The target is a DUF5678 domain-containing protein from Tannerella serpentiformis: MRNRNIVEIRVAIRQYKNYWWACLFGKPDIEVTGPTEENVKSQIRDHLYEQQSLGQYPPKAVFEIMYVYRPPRLNH

The starting binder is an antibody Fv: VH: EVQLVQSGAEVKKPGESLKISCKGSGYKITFYTISWVRQMPGKGLEWMGFISPNNGFTNYAPSFQGQVTISADKSISTAYLQWSSLKASDTAMYYCARIEVYKEQVTLYSWGQGTLVTVSS VL: DIQMTQSPSSLSASVGDRVTITCRASQSIDDFLAWYQQKPGKAPKLLIYAASGLASGVPSRFSGSGSGTDFTLTISSLQPEDFATYYCQQSDDSYYTFGQGTKVEIK

Modelled complex:
């Protein structure tokens, strides 16, 4: 068990009528939009791996991503 | 500092094509959507749509769907607004704007200087 | 589609006046409402986010209130640099609709 390598990441995620939105808050914030929930989650993971490759996170870090679902904005 | 620099003013005739640009600097363009906003002479602001330059995903206001094309080239940090056939009613100032997230809501915080498009015969 | 209606379309005021501009959404948008200031020939500037949050660098004489369908932008003591056009914008649905604008002119 290697819990010392886990980096906890919180990401706000919301469904709109025409798209999904997710935001990783930081310096800088990273906002993504896409047609599906999995699309925006995949974009978040890709950004985290890119940041890791650039030295923003330890090279052996394992990301534990908690998506915090906000109320959807589907009403008209 | 975040900057959005738009291409210069255009004078065109009806039926001509046009592609205007919005180049971002001071941030990574793949981290944020870019919106385009129209302002006709003496009129208010109209949100046209946005693009996510990371994956090319676009979302248009209904009145602009099929009327313009929003695109981006993330390799040069640039978003585009394009017409295949201009009309006189396309005469307007066009702004690009980058989002900022406040209280988990999108706002248009960083704006380009605008591109004036004049379409007349 | 959510329609945003501002009132009044224009107003005349003197330096030092309290100015109130309203914005009504055609359906509830909770607090997904921003206010912008625009001066002639310039890009808009964000003033208020989330109905009542003051954007960075914006003077404290500006304030926003409201939730649901009815929103208010208030300038507590109008200054010479505040003569401009003001826009509300909703961000609740998939389309970021602006109000038609309110022009504040010198009396």
């Amino acid at each position: 068990m290697r819990n010392r390598n886990i980096v906890e990441i919180r990401v706000a995620i919301r469904q709109y009528k025409n798209y999904w939105w997710a935001c990783l808050f930081g310096k800088p914030d990273i906002e993504v939009t896409g047609p599906t929930e999995e699309n925006v989650k995949s974009q978040i993971r890709d950004h985290l791996y890119e940041q890791q490759s650039l030295g923003q996170y330890p090279p052996k870090a394992v990301f534990e991503i908690m998506y915090v679902y906000r109320p959807p904005r589907l009403n008209h | 500092e975040v900057q959005l620099v738009q291409s210069g003013a255009e004078v065109k005739k009806p039926g001509e094509s046009l592609k205007i640009s919005c180049k971002g600097s001071g941030y990574k363009i793949t981290f944020y959507t870019i919106s385009w906003v129209r302002q006709m002479p003496g009129k208010g602001l109209e949100w046209m749509g946005f693009i996510s330059p990371n994956n090319g995903f676009t979302n248009y206001a209904p009145s602009f769907q099929g009327q313009v094309t929003i695109s981006a080239d993330k390799s040069i940090s640039t978003a585009y607004l394009q017409w295949s056939s201009l009309k006189a009613s396309d005469t307007a100032m066009y702004y690009c704007a980058r989002i900022e997230v406040y209280k988990e809501q999108v706002t248009l915080y960083s704006w380009g200087q605008g591109t004036l498009v004049t379409v007349s015969s | 589609d959510i329609q945003m209606t501002q009132s009044p379309s224009s107003l005349s005021a003197s330096v030092g006046d309290r100015v109130t501009i309203t914005c009504r959404a055609s359906q509830s948008i909770d607090d997904f409402l921003a206010w912008y200031q625009q001066k002639p020939g310039k890009a808009p500037k964000l003033l208020i986010y989330a109905a009542s949050g003051l954007a960075s660098g914006v003077p404290s004489r500006f304030s926003g209130s409201g939730s649901g369908t009815d929103f208010t932008l208030t300038i507590s003591s109008l200054q010479p640099e505040d003569f401009a056009t003001y826009y509300c914008q909703q961000s609740d649905d998939s389309y970021y609709t602006f109000g038609q604008g309110t022009k504040v002119e010198i009396k």

The site spans strands carrying Y19, W21 and E31, a helix carrying Q43 and E50, and loops carrying P28, R70 and R73. Numbering is sequential along each chain. Binder residues are marked VH or VL, and unmarked residues are the target's. Every structure and binding effect here is computed, not measured. The baseline is the best design so far, and each mutant is built on it.

Is the VH K28->N mutant predicted to bind the target more strongly?

Result: No, it appears to bind far more weakly. In CDR-H1, lysine's salt bridge with E50 becomes a hydrogen bond from neutral asparagine. VH F31 and VH Y32 also lose hydrogen bonds to the backbone of E31 and D29, so the cost may extend beyond the missing charge.

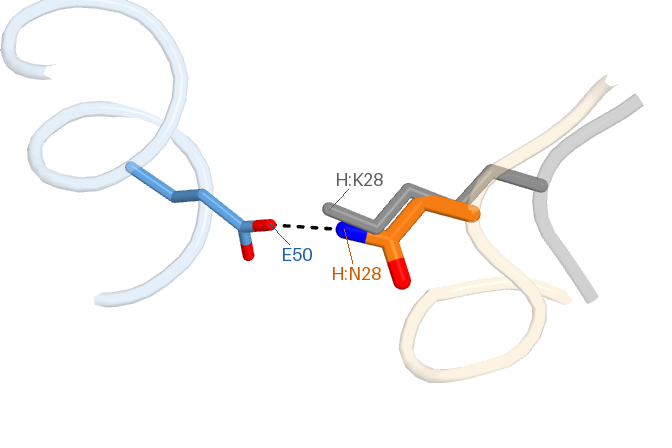
VH K28->N beside E50, with the old side chain gray, the new one orange and target residues blue. Dashes in these pictures mark polar contacts in a single prediction; the text follows the consensus of the predictions, so the two can differ.

Would VL F32->W change predicted binding?

Result: Yes, it weakens it. The CDR-L1 phenylalanine lies against R14 and R73, whereas tryptophan lies against W21, which VH V101 stops touching. The larger ring seems to trade existing contacts away.

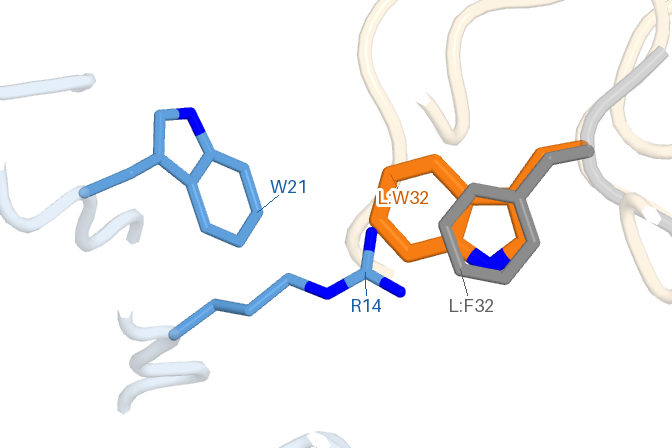
VL F32->W with R14 and W21, the old binder laid onto the new pose.

Is VH V106->P/VL Y95->P predicted to be worse at binding than the baseline?

Result: Yes, far worse. In CDR-H3, valine's packing on W21 gives way to a proline that only grazes E31. In CDR-L3, tyrosine's hydrogen bond to N18 disappears. Proline restricts the backbone and could reshape either loop, but the two effects cannot be separated.

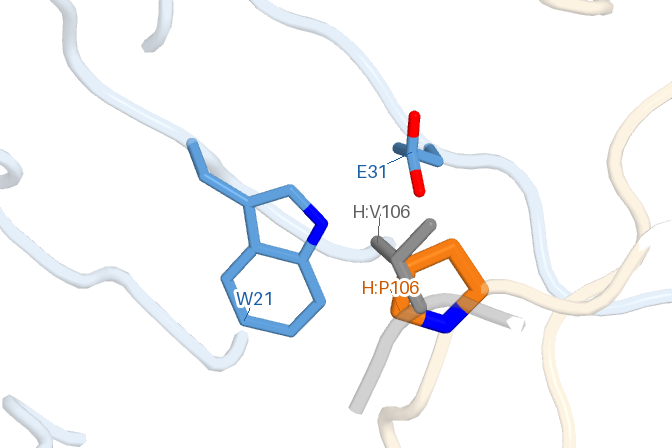
VH V106->P with W21 and E31.

Should we expect VL D92->F/VL S94->N to bind more strongly?

Result: No, predicted binding is much weaker. Phenylalanine rests against R73 but cannot keep aspartate's salt bridge. Asparagine stays in contact with N18 and Y19, without serine's hydrogen bonds to the K17 and N18 backbone. Packing seems a poor exchange for these polar links, though either substitution could be responsible.

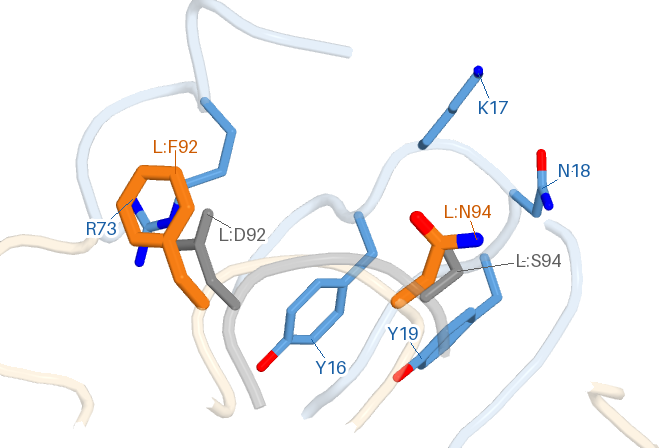
VL D92->F/VL S94->N with Y16, K17, N18, Y19 and R73.

Would VH I29->N/VH E100->S leave the modelled binding any different?

Result: Yes, stronger, and this mutant becomes the baseline. Neither old residue touches the target steadily, and the new ones merely brush the P28 to I30 stretch. The pose shifts, however: VH R98 forms a salt bridge with D29, VH V101 makes a backbone hydrogen bond with P28, and VH Y102 packs against that proline. VH K28 loses its bridge to E50, and VH F31 its hold on I30 and E31. Removing an acid near D29 may help, but neither substitution is tested alone.

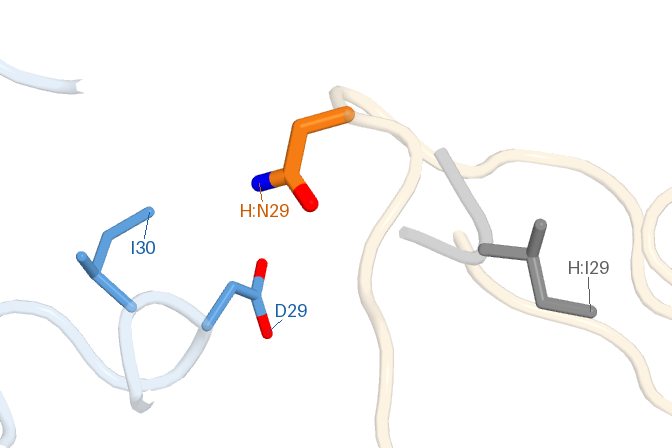
VH I29->N with D29 and I30, the old binder laid onto the new pose.

Is VL S91->R a worse binder in the prediction?

Result: Yes, much worse. This CDR-L3 serine only skims Y16, and with arginine the complex cannot be modelled reliably. A long cation may fit badly near an arginine-rich surface, although there are no dependable contacts to confirm that.

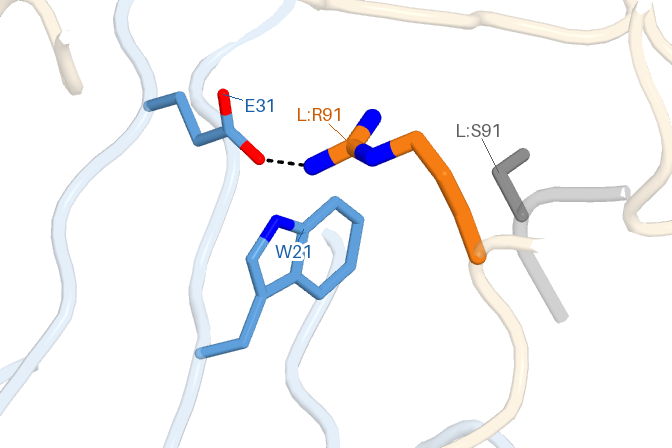
VL S91->R with W21 and E31.

Is VH T33->N predicted to bind more strongly?

Result: No, far more weakly. The CDR-H1 threonine hydrogen-bonds to E31, while the asparagine mutant finds no trustworthy placement. Both side chains are polar, so threonine's compact, branched shape may matter.

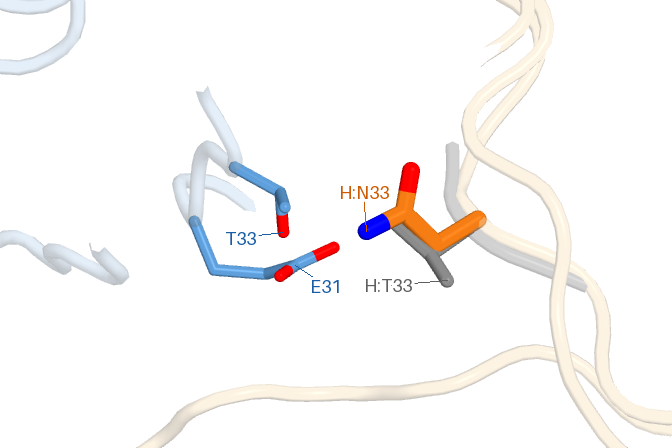
VH T33->N with the target's E31 and T33, the mutant laid onto the earlier design's pose.

Would VH F31->Y/VH P53->M alter the expected binding?

Result: Yes, it becomes weaker. Where phenylalanine now has no steady contact, tyrosine packs against I30, V32, Q43, H47 and E50, hydrogen-bonds to E50 and pairs its backbone with E31. VH position 53, in CDR-H2, has no lasting contact either way. Meanwhile VH E104 loses hydrogen bonds with G26 and R70. Losing proline's rigidity might outweigh tyrosine's gains, but the pair cannot establish that.

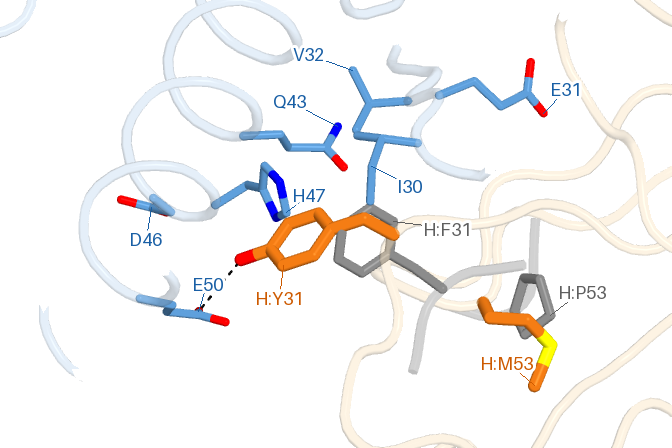
VH F31->Y/VH P53->M with I30, E31, V32, Q43, D46, H47 and E50.

Is VL D92->L predicted to be worse than the baseline?

Result: Yes, by a wide margin. In the current pose, aspartate forms salt bridges with R14 and R73 and backbone hydrogen bonds with R14 and Y16. Leucine leaves the binding pose uncertain. Together with the earlier phenylalanine mutant, this suggests that these arginines need an acidic partner.

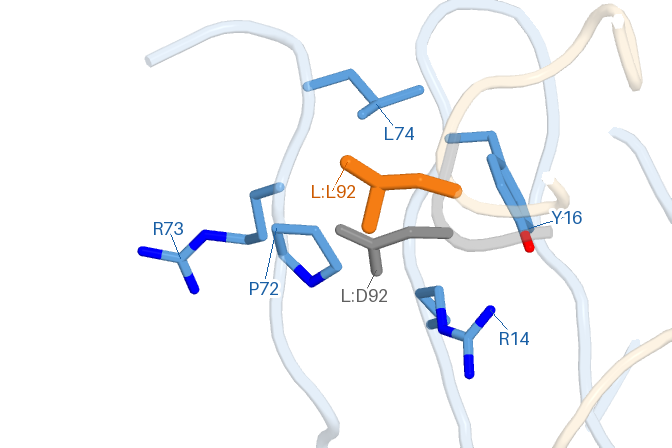
VL D92->L with R14, Y16 and R73.

Does VH N54->K strengthen predicted binding?

Result: No, it appears to weaken it. The CDR-H2 asparagine hydrogen-bonds to Q43, which lysine hardly touches, and no salt bridge forms with nearby D46. VH E104 also loses its bonds with G26 and R70. A short amide probably suits this spot better than a long, flexible amine.

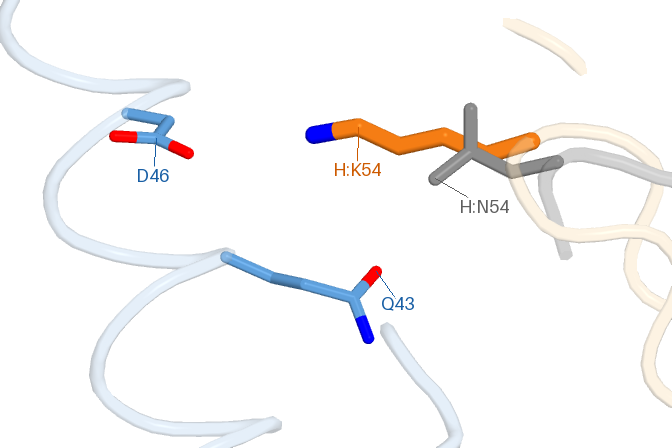
VH N54->K with Q43 and D46.

Would VL S94->G/VL Y96->M be expected to bind any differently?

Result: Yes, far more weakly. Serine nestles against Y16 and Y19 and hydrogen-bonds to H76, whereas glycine offers only a backbone bond to Y19. Methionine loses tyrosine's light touch on Y19. A looser CDR-L3 is a plausible cause, with the blame unassigned between the two.

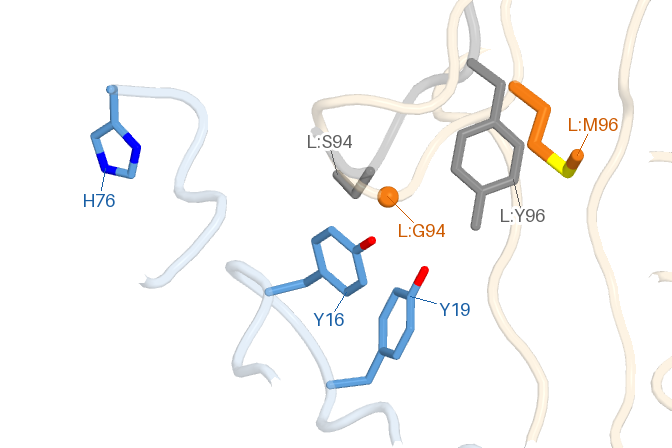
VL S94->G/VL Y96->M with Y16, Y19 and H76.

Is VH F31->S/VH I99->Y/VL F32->D worse at binding in the model?

Result: Yes, far worse, and no reliable pose emerges. In the baseline, VH F31 has no steady contact, VH I99 lies against E31, and VL F32 against R70. Removing rings from two loops while adding one to CDR-H3 may upset the fit, but no single cause can be identified.

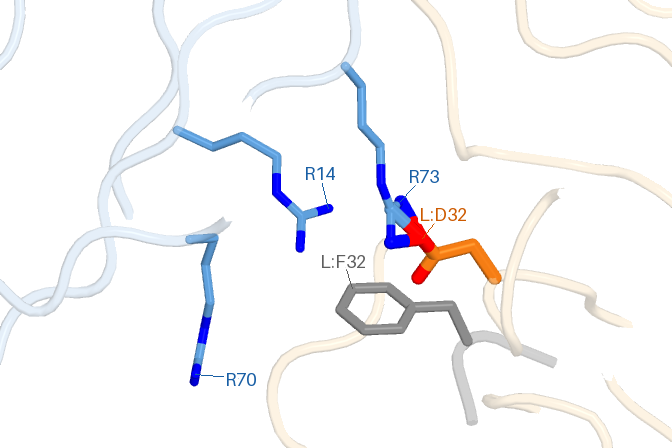
VL F32->D with R14, R70 and R73.

Is VH F31->Y/VH V101->T/VH V106->P predicted to bind more strongly?

Result: Yes, it appears to, and all three substitutions enter the baseline. Tyrosine again reaches the helix from Q43 to E50, hydrogen-bonding to E50 and pairing its backbone with E31. Threonine gives up valine's packing on W21 and P28 but keeps C23 and E31. Similar in shape, it brings a hydroxyl and adds hydrogen bonds to the K27 and P28 backbone. Proline retains valine's contact with W21.

The credit belongs to the combination. Both VH F31->Y and VH V106->P appear in earlier mutants predicted to be weaker, so a losing pair need not condemn each member.

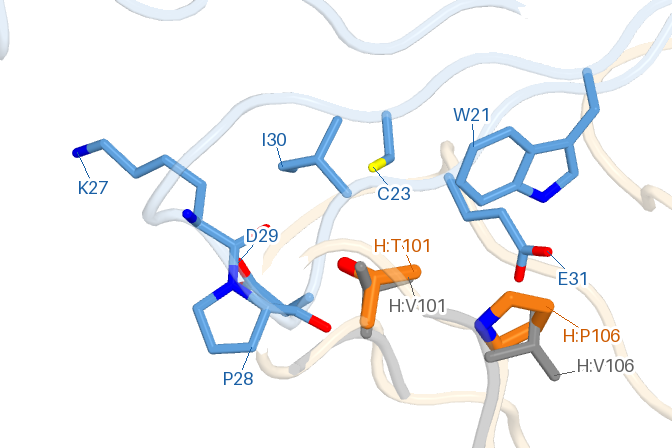
VH V101->T/VH V106->P with W21, C23, K27, P28 and E31.

Would VL F32->N/VL S94->L make a difference to computed binding?

Result: Yes, it is much weaker, with no dependable pose. Asparagine removes the ring that lies against R70, and leucine puts bulk where serine fits against Y16 and Y19. Either could disturb the VL side of the interface.

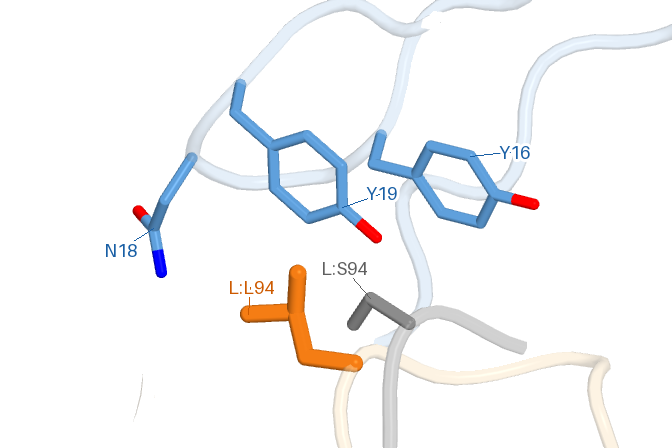
VL S94->L with Y16, N18 and Y19.

Is VH I99->H predicted to be worse than the baseline?

Result: No, it is better, and it is carried forward. Isoleucine can only pack against E31, while histidine both packs and hydrogen-bonds there. Giving this carboxylate a polar partner probably explains the gain, even though VH Y32 and VH T33 each lose some contact with it.

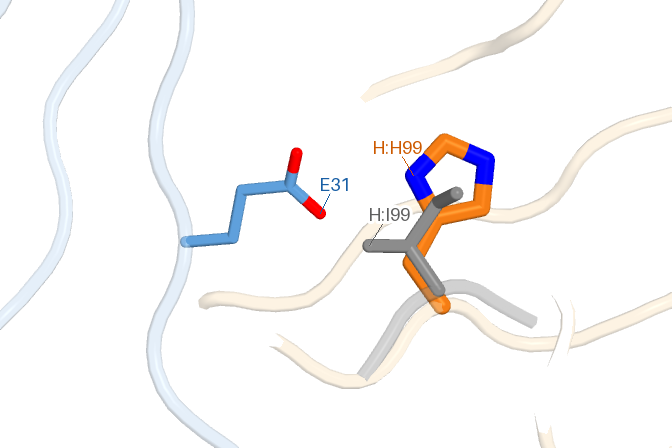
VH I99->H with E31.

Is VL S28->E expected to bind more strongly?

Result: No, it appears comparable, so the baseline stays. Both residues hydrogen-bond to R73 through their CDR-L1 backbone. Glutamate forms no salt bridge, which may be why its charge adds nothing.

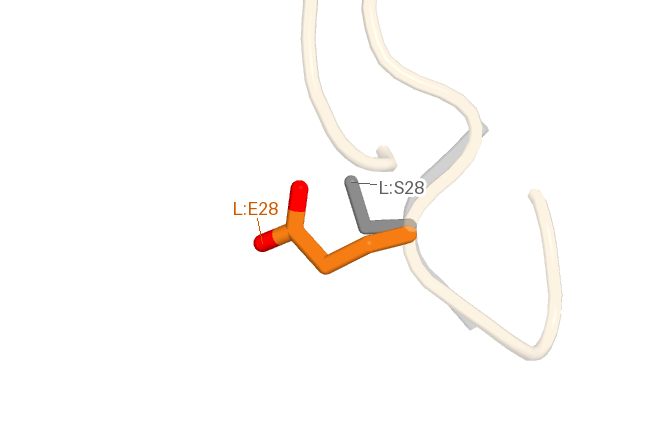
VL S28->E, with no target residue close enough to be drawn.

The best design overall carries VH I29->N/F31->Y/I99->H/E100->S/V101->T/V106->P and an unchanged VL. It has a confidently modelled interface and is predicted to bind far more strongly than the start.

Its sequence is: VH: EVQLVQSGAEVKKPGESLKISCKGSGYKNTYYTISWVRQMPGKGLEWMGFISPNNGFTNYAPSFQGQVTISADKSISTAYLQWSSLKASDTAMYYCARHSTYKEQPTLYSWGQGTLVTVSS VL: DIQMTQSPSSLSASVGDRVTITCRASQSIDDFLAWYQQKPGKAPKLLIYAASGLASGVPSRFSGSGSGTDFTLTISSLQPEDFATYYCQQSDDSYYTFGQGTKVEIK

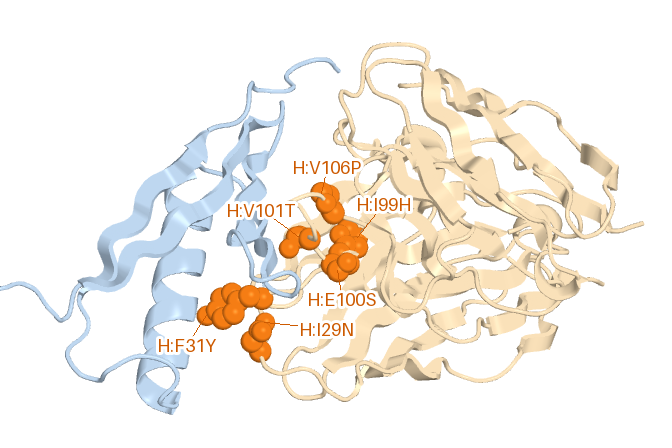
The whole final complex, with the target pale blue, the binder pale orange and side chains that differ from the start as orange spheres.

What, then, does this target want? The predictions favor hydrogen-bonding partners for E31, namely threonine at VH 33 and histidine at VH 99. They favor a short amide at VH 54 for Q43, and an acid at VL 92 for R14 and R73. In combination, they favor tyrosine at VH 31 against the helix, threonine at VH 101 beside the K27 and P28 backbone, and proline at VH 106 on W21, on top of the small polar pair at VH 29 and VH 100. VH F50 and VH F57 cover Y19 and T33 in both the starting and final designs, though neither is varied.

On VL, the predictions favor keeping phenylalanine at 32 and serine at 91 and 94, with the evidence for 94 coming only from paired substitutions. They discourage hydrophobic replacements for VL D92, long cations at VL 91 or VH 54, and even the modest change to asparagine at VH 33.